Redesigning a minibinder against a cyanobacterial response regulator

The surface covered by the binder lay along a helix near the N-terminus of the target and extended onto a loop near its C-terminus, presenting a mixture of acidic and nonpolar side chains. The target was the CheY-like receiver portion of a response regulator from Cyanophyceae, a protein that also carries AAA-type ATPase and DNA-binding domains. None of these binders was made or assayed, and every structure and effect on binding was computed.

Target sequence: MALRRILLIEHDEEIREVLRICLRYLAGWDVVSFGSPQESLDAIVSERPDAILLDTFLLKADSLGFVQKILGQTLQSNALTQSVPILLITDKASWFTKEQLCSLGIQGAIAKPFDPVTLPSQIAQILGWHQES

Starting binder: QRRDMHKYAASMKRNGKNYEIYMYFSEDDVDFKLYEDGKLLKEIYAPRSDAAEALAEFIFFIADVIKEN

In silico complex, binder last:
């Protein structure tokens, strides 16, 4: 069984803890979490996450610029030429078309409120991961 | 008071039953509730300082109930 490492970015401390606990205790995934995008930049390199779960409002101009910066950093840091996939979790999931997400390099979006029991399988399904438990 | 409170709510269907989860965060306390088919099955109330421990206990309870082992 392969362990997965999620880099979680969520500014709301309560939601961050809910997400961390759901993923860690229900899926057995290793979660490294941050309250701001800026705090996460070095960790993308050092932690080598299997995916980035970004819980933010992309309607802010800073959020779009941050996604572009993450994509640039993951490409630079991965000598093996693979970018780290990015998923959004947001209460604004319905505001994004598939085309918009694709143009940003984002693999998908999960609506809040999320189902804590199925959240790991939703992530795995979007990313094409095998999930046995 | 009301406007300073955070509320998270979700619902799911598992094993033919409907579950509703409410997570209430206030300045001083947290209150986590699980309903099964409209009946309160579990509530964990704790001071805000214990919120992470309470949440972990709550998530384990939900997983155990839904697992059906």
């Amino acid at each position: 069984m392969a362990l997965r490492r999620i880099l979680l970015i969520e500014h709301d401390e309560e939601i961050r803890e809910v997400l961390r606990i759901c993923l860690r205790y229900l899926a057995g995934w290793d979660v490294v979490s941050f309250g701001s995008p800026q705090e996460s930049l070095d960790a993308i390199v050092s932690e080598r996450p299997d995916a980035i779960l970004l819980d933010t409002f992309l309607l802010k101009a800073d959020s779009l610029g941050f996604v572009q910066k993450i994509l640039g950093q993951t490409l630079q840091s991965n000598a093996l030429t693979q970018s780290v996939p990015i998923l959004l979790i947001t209460d604004k999931a319905s505001w994004f078309t598939k085309e918009q997400l694709c143009s940003l390099g984002i693999q998908g979006a999960i609506a809040k409120p999320f189902d804590p029991v199925t959240l790991p399988s939703q992530i795995a399904q979007i990313l094409g991961w095998h999930q046995e438990s | 008071q009301r406007r300073d409170m955070h509320k998270y709510a979700a619902s799911m269907k598992r094993n033919g039953k409907n579950y509703e989860i409410y997570m209430y965060f206030s300045e001083d306390d947290v209150d986590f509730k699980l309903y099964e088919d409209g009946k309160l099955l579990k509530e964990i109330y704790a001071p805000r300082s214990d919120a992470a421990e309470a949440l972990a206990e709550f998530i384990f309870f939900i997983a155990d109930v839904i697992k059906e082992n």

The starting binder, a chain of 69 residues, could not be placed on the target with confidence. Each round made one change to the running best, which at the outset was this starting sequence.

1. Consider F25I, in the binder's second strand. Relative to the running best, predicted affinity for the target was lowered. The change replaced a flat aromatic ring with a smaller, β-branched side chain. Neither version had a reliable position on the target, so the loss could not be traced to a contact. Phe25 was retained.

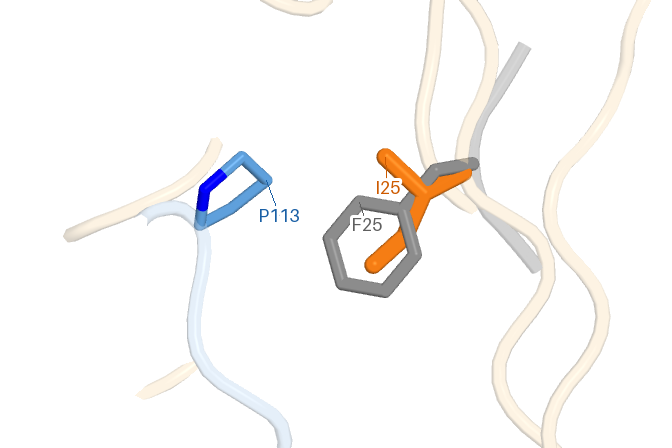
F25I near target Pro113, with the old binder superimposed on the new pose; the old side chain is gray, the new one orange and the target's residues blue. Here and below, any dashes link polar atoms that lie close in one sampled model; the text counts only contacts that most of the models share.

2. After M23F, also in the second strand, the binder showed approximate parity with the running best in predicted affinity. Phenylalanine is as nonpolar as methionine but bulkier and more rigid. The binding arrangement was uncertain with either residue, leaving no basis for comparing their fit, and Met23 stayed.

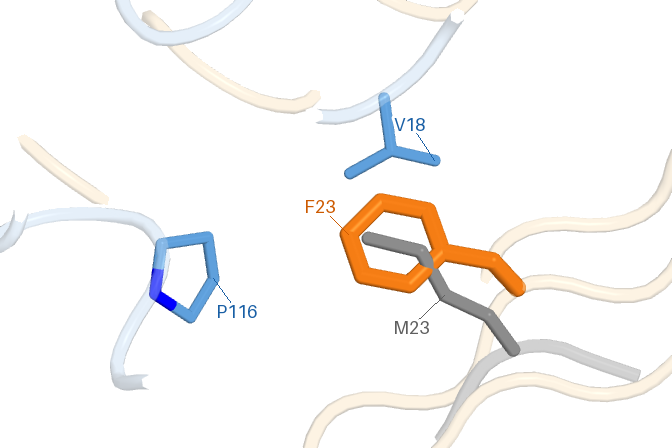
M23F with target Val18 and Pro116.

3. Y8R, in the first strand of the binder, sent predicted binding down against the running best. An aromatic ring gave way to a long, positively charged side chain. No dependable interface was modelled before or after, so contacts offered no explanation. Tyr8 was kept.

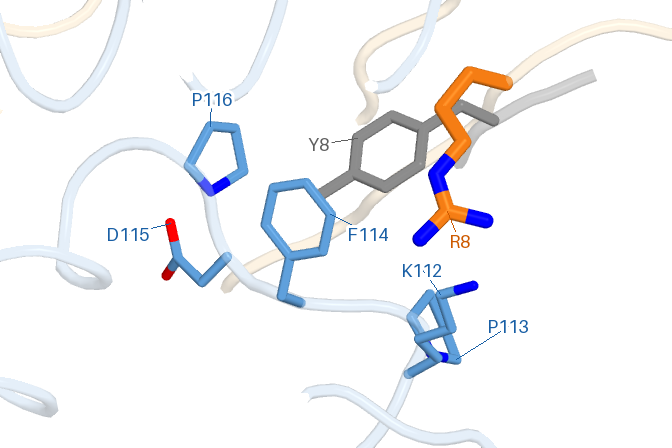
Y8R beside target Lys112, Pro113, Phe114, Asp115 and Pro116.

4. With A63P introduced into the binder's helix, predicted affinity fell. Proline lacks the amide hydrogen needed for a helical hydrogen bond, so it may have disturbed the binder's own structure. That inference rested on general chemistry, since neither version docked convincingly. The change was discarded.

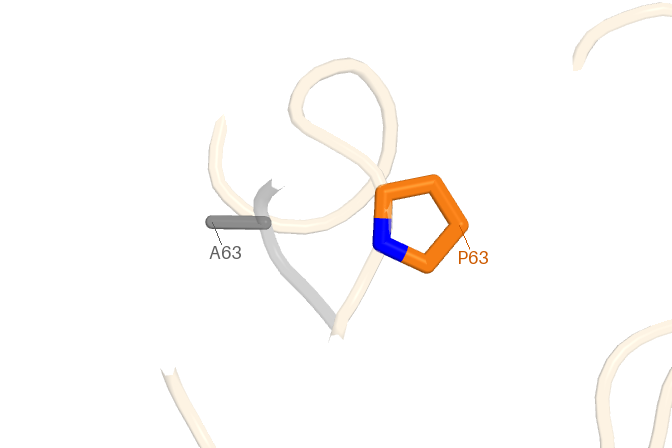
A63P, with the old binder overlaid on the new pose and no target residue close enough to be drawn.

5. The predicted effect of L55V on binding was roughly neutral. Valine shortened this helical side chain while keeping it nonpolar. The placement of the binder remained unresolved, and the running best kept Leu55.

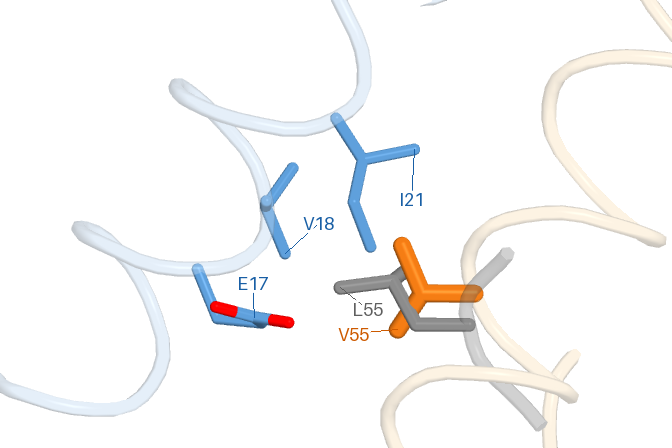
L55V with target Glu17, Val18 and Ile21.

6. Consider I59Y, one turn farther along the binder's helix. Predicted affinity was lowered relative to the running best. Tyrosine brought a large ring and a polar hydroxyl to an aliphatic position, but without a trustworthy model of either complex, the cost could not be assigned to size or to polarity. Ile59 remained.

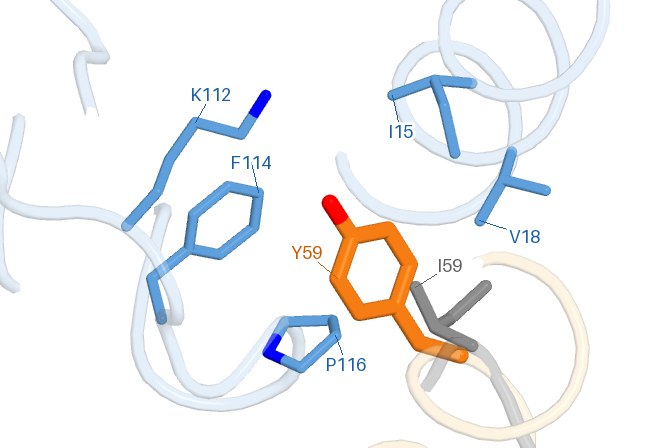
I59Y among target Ile15, Val18, Lys112, Phe114 and Pro116, with the old binder superimposed on the new pose.

7. After L55G, predicted affinity was about level with that of the running best. Glycine removed the side chain altogether and generally makes a helix less stable. Both versions, however, lacked a defined interface, so the tie said little about what this position could contribute to one. The change was not adopted.

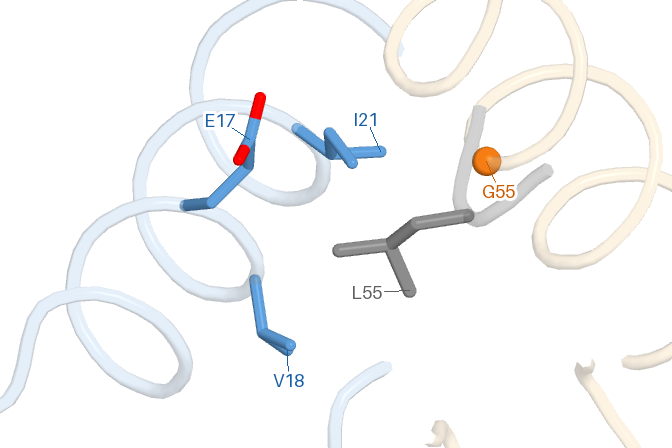
L55G with target Glu17, Val18 and Ile21.

8. F25L on the binder moved predicted binding down from the running best. Again, neither complex was modelled reliably. Leucine and isoleucine had both fared worse than phenylalanine, suggesting that this strand position benefited from the size or flatness of the ring, whether for folding or for binding. Phe25 stayed.

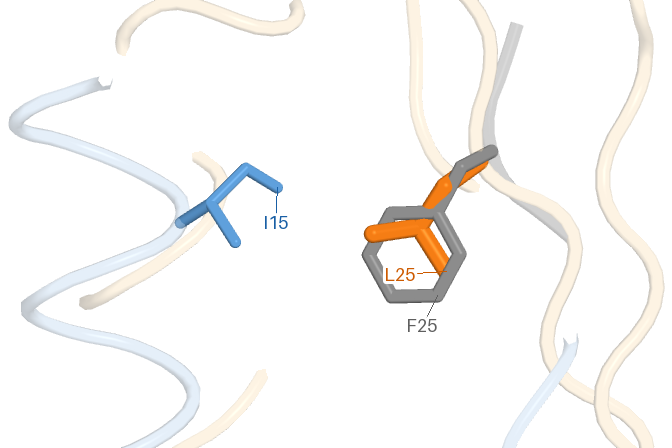
F25L near target Ile15, with the old binder overlaid on the new pose.

9. With A56K introduced into the helix, the predicted affinity of the binder rose. The alanine version had no settled position on the target, whereas the lysine version adopted a well-defined one, with Lys56 resting against target Tyr25. The methylene groups of lysine can lie along an aromatic ring while its charged tip stays in water, and this added reach plausibly helped to locate the helix. A56K was carried forward, and the new running best had an interface against which changes could be interpreted.

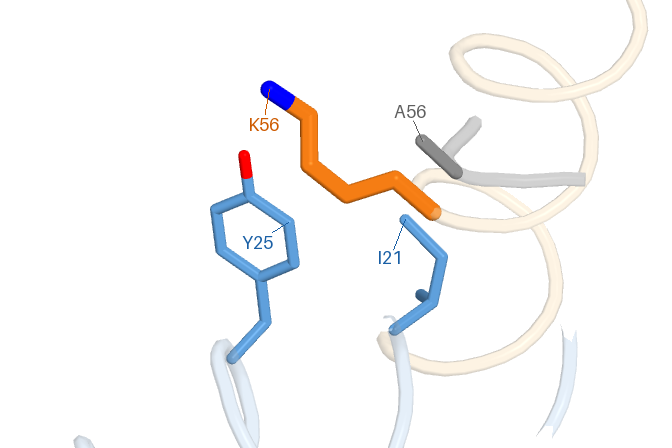
A56K with target Ile21 and Tyr25.

10. The effect of M23F on predicted binding, now in the Lys56 background, was strongly negative. Binder Met23 had lain against target Val18; with phenylalanine, the complex could no longer be modelled with confidence. A flexible methionine can probably adapt to a space that a rigid ring cannot. The same change had been neutral in round 2, presumably because there was then no defined interface to disrupt. Met23 was retained.

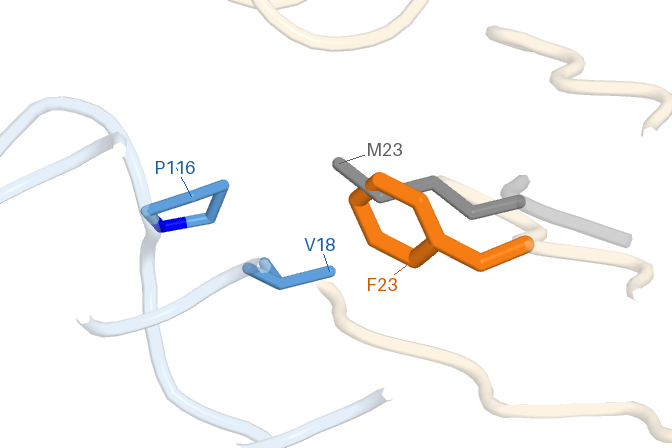
M23F in the Lys56 background, with target Val18 and Pro116.

11. Consider I59M, in the binder's helix. Relative to the running best, predicted affinity was sharply lowered. Ile59 had nestled against target Cys22, Leu26 and Pro116, bridging the target's helix and its C-terminal loop. With methionine, the binder lost its well-defined placement. Since tyrosine had also been unfavorable here, the position appeared to need the compact, branched shape of isoleucine as well as its nonpolar character. The change was rejected.

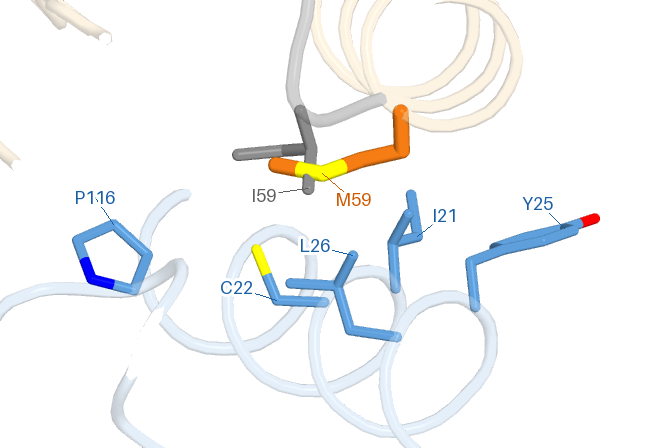
I59M among target Ile21, Cys22, Tyr25, Leu26 and Pro116.

12. After R48H, in a loop of the binder, the model showed a large loss in affinity relative to the running best. Arg48 had lain against target Glu14 and formed a salt bridge with it. The histidine variant had no reliable binding arrangement. Histidine is shorter and mostly uncharged at neutral pH, so it probably could not sustain the ion pair. Arg48 was kept.

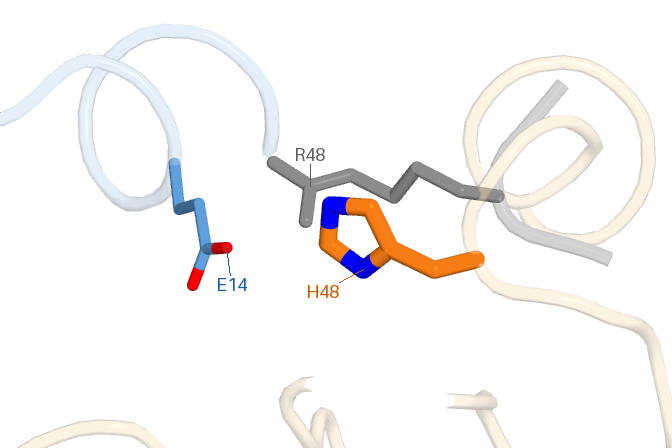
R48H with target Glu14.

13. I66P, near the end of the binder's helix, took predicted binding down against the running best. Ile66 had only grazed target Val117, and proline made no persistent contact with the target. Binder Tyr8, in the first strand, also lost its packing against target Pro116. This second loss suggested that proline had distorted the helix or shifted the binder, with consequences beyond the changed residue. Ile66 stayed.

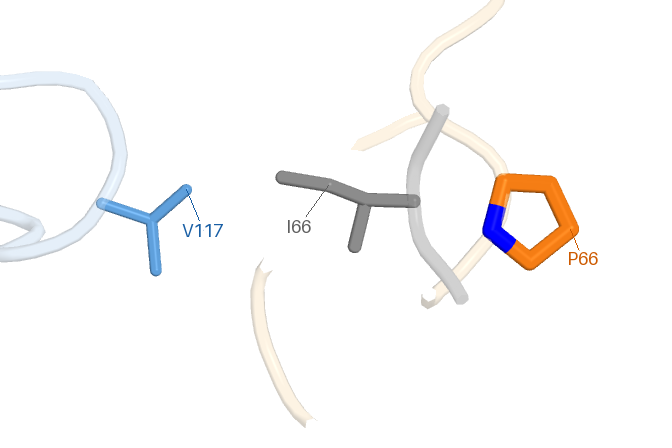
I66P with target Val117.

14. With A51R introduced near the start of the binder's helix, predicted affinity rose substantially. Ala51 had made no lasting contact with the target. Arg51 formed salt bridges with target Glu13 and Glu17 and also lay against Glu17. These glutamates sat about one turn apart on the same face of their helix, a spacing well suited to the long reach and broad, positively charged end of arginine. That pairing was the likely source of the gain, and A51R joined A56K in the running best.

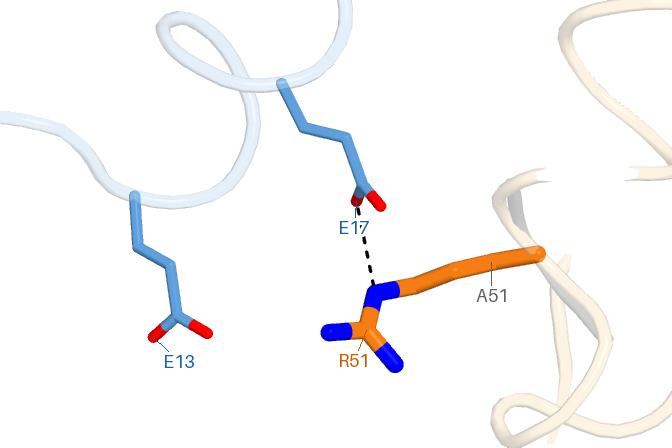
A51R with target Glu13 and Glu17.

15. The predicted effect of F60L, in the binder's helix, was positive. Phe60 had packed against target Tyr25, whereas Leu60 only brushed Tyr25 and Leu26. The contacts alone did not account for the gain, since the packing at this position became lighter. The smaller side chain may have eased crowding beside Tyr25, or leucine may simply have suited the helix better. F60L was carried forward.

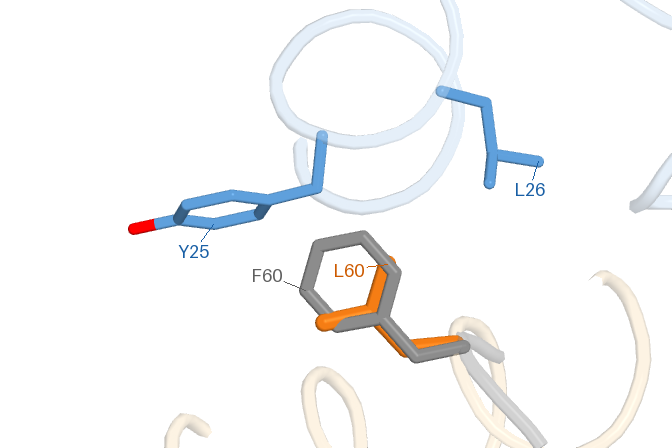
F60L with target Tyr25 and Leu26.

16. Consider I21V, in the binder's second strand. Predicted affinity was neither appreciably raised nor lowered relative to the running best. Binder Ile21 had rested on target Pro116, and the shorter valine no longer touched the target consistently. At the same time, binder Met12 came to lie against Pro116, which may have compensated for the loss. With no advantage to the change, Ile21 was retained.

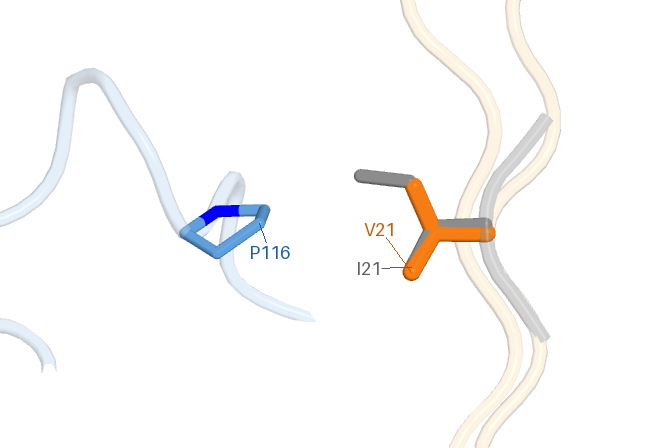
I21V with target Pro116.

17. After L55F, the binder showed a steep loss in predicted affinity relative to the running best. Leu55 had fitted against target Glu17, Val18 and Ile21. Phe55 still met Val18 and Ile21, but it left Glu17 and reached Cys22. The ring was probably too bulky to sit between the two helices without disturbing their fit. Valine and glycine had been tolerated here, though only before an interface was defined, so the evidence argued against enlargement without showing that a smaller residue would serve. Leu55 was kept.

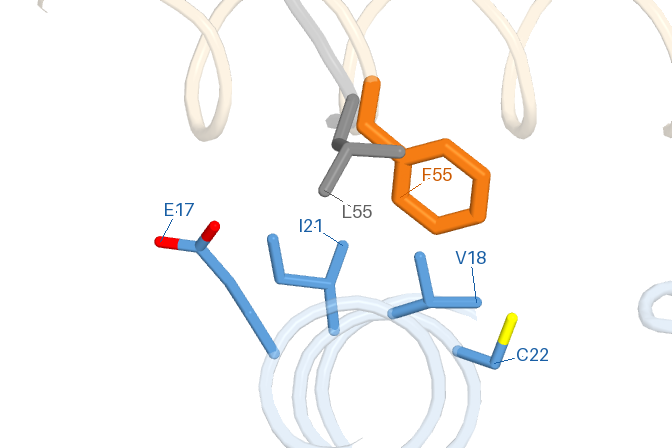
L55F among target Glu17, Val18, Ile21 and Cys22.

18. K56Y on the binder brought predicted binding far below that of the running best. Both lysine and tyrosine packed against target Tyr25, so the identity of the partner did not explain the difference. Lysine had now outperformed both a small residue and an aromatic one, suggesting that its slender, flexible chain, its positive charge, or both mattered here. Lys56 was retained.

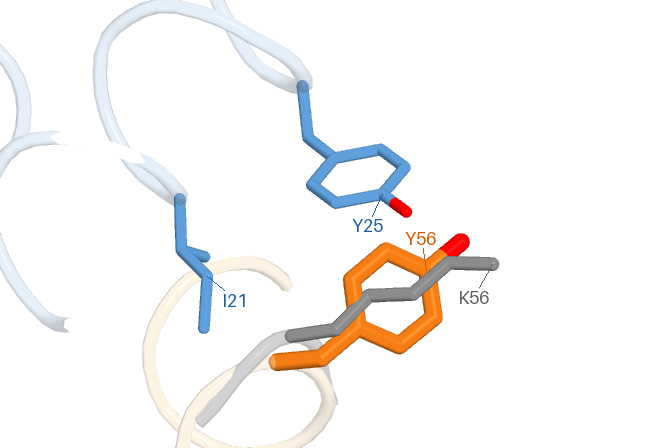
K56Y with target Ile21 and Tyr25.

The best design overall was the one reached in round 15, combining A51R, A56K and F60L. It was predicted to bind far better than the starting sequence, and its interface was modelled with confidence.

Final binder: QRRDMHKYAASMKRNGKNYEIYMYFSEDDVDFKLYEDGKLLKEIYAPRSDRAEALKEFILFIADVIKEN

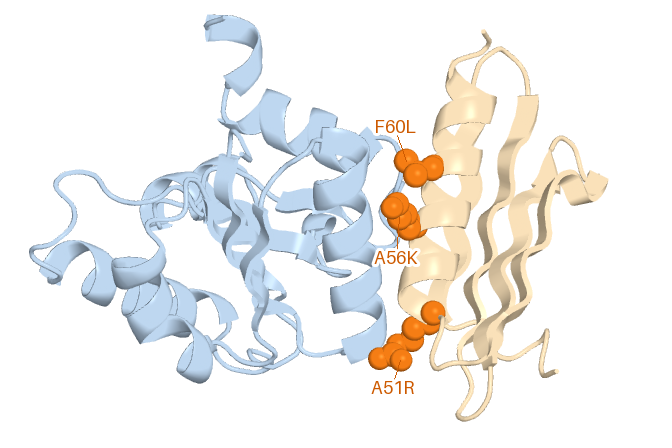
The whole final complex, with the target in pale blue, the binder in pale orange and the side chains that differ from the start as orange spheres.

For this target, the predictions favored positive charge facing the acidic start of its N-terminal helix. Binder Arg51 paired with target Glu13 and Glu17, and binder Arg48 with target Glu14. Binder Lys7 added salt bridges to target Asp12 and Glu14, although that position was never varied.

Across the nonpolar middle of the surface, the models favored side chains of closely matched shape. On the binder's helix, Leu55 lay against target Glu17, Val18 and Ile21, while Ile59 met target Ile21, Cys22, Leu26 and Pro116. From the binder's sheet, the flexible Met23 and aromatic Phe25 covered target Val18. Beside target Tyr25, lysine was preferred at binder position 56 and leucine at position 60.

Along the target's C-terminal loop, binder Tyr8 packed against Phe114 and hydrogen-bonded to its backbone, while also touching target Ile15. Binder Ala10, Met12 and Ile21 met target Pro113, Asp115 and Pro116, respectively, with valine tolerated at binder position 21. Binder Ile62 and Ile66 rested on target Val117.

The predictions disfavored aromatic rings at binder positions 23, 55, 56 and 59, methionine at 59, histidine at 48, arginine at 8, leucine or isoleucine at 25, and proline in the helix at 63 or 66. They pointed to a binder with long, basic side chains reaching the target's acidic residues and a nonpolar face that fitted the adjoining surface without excess bulk.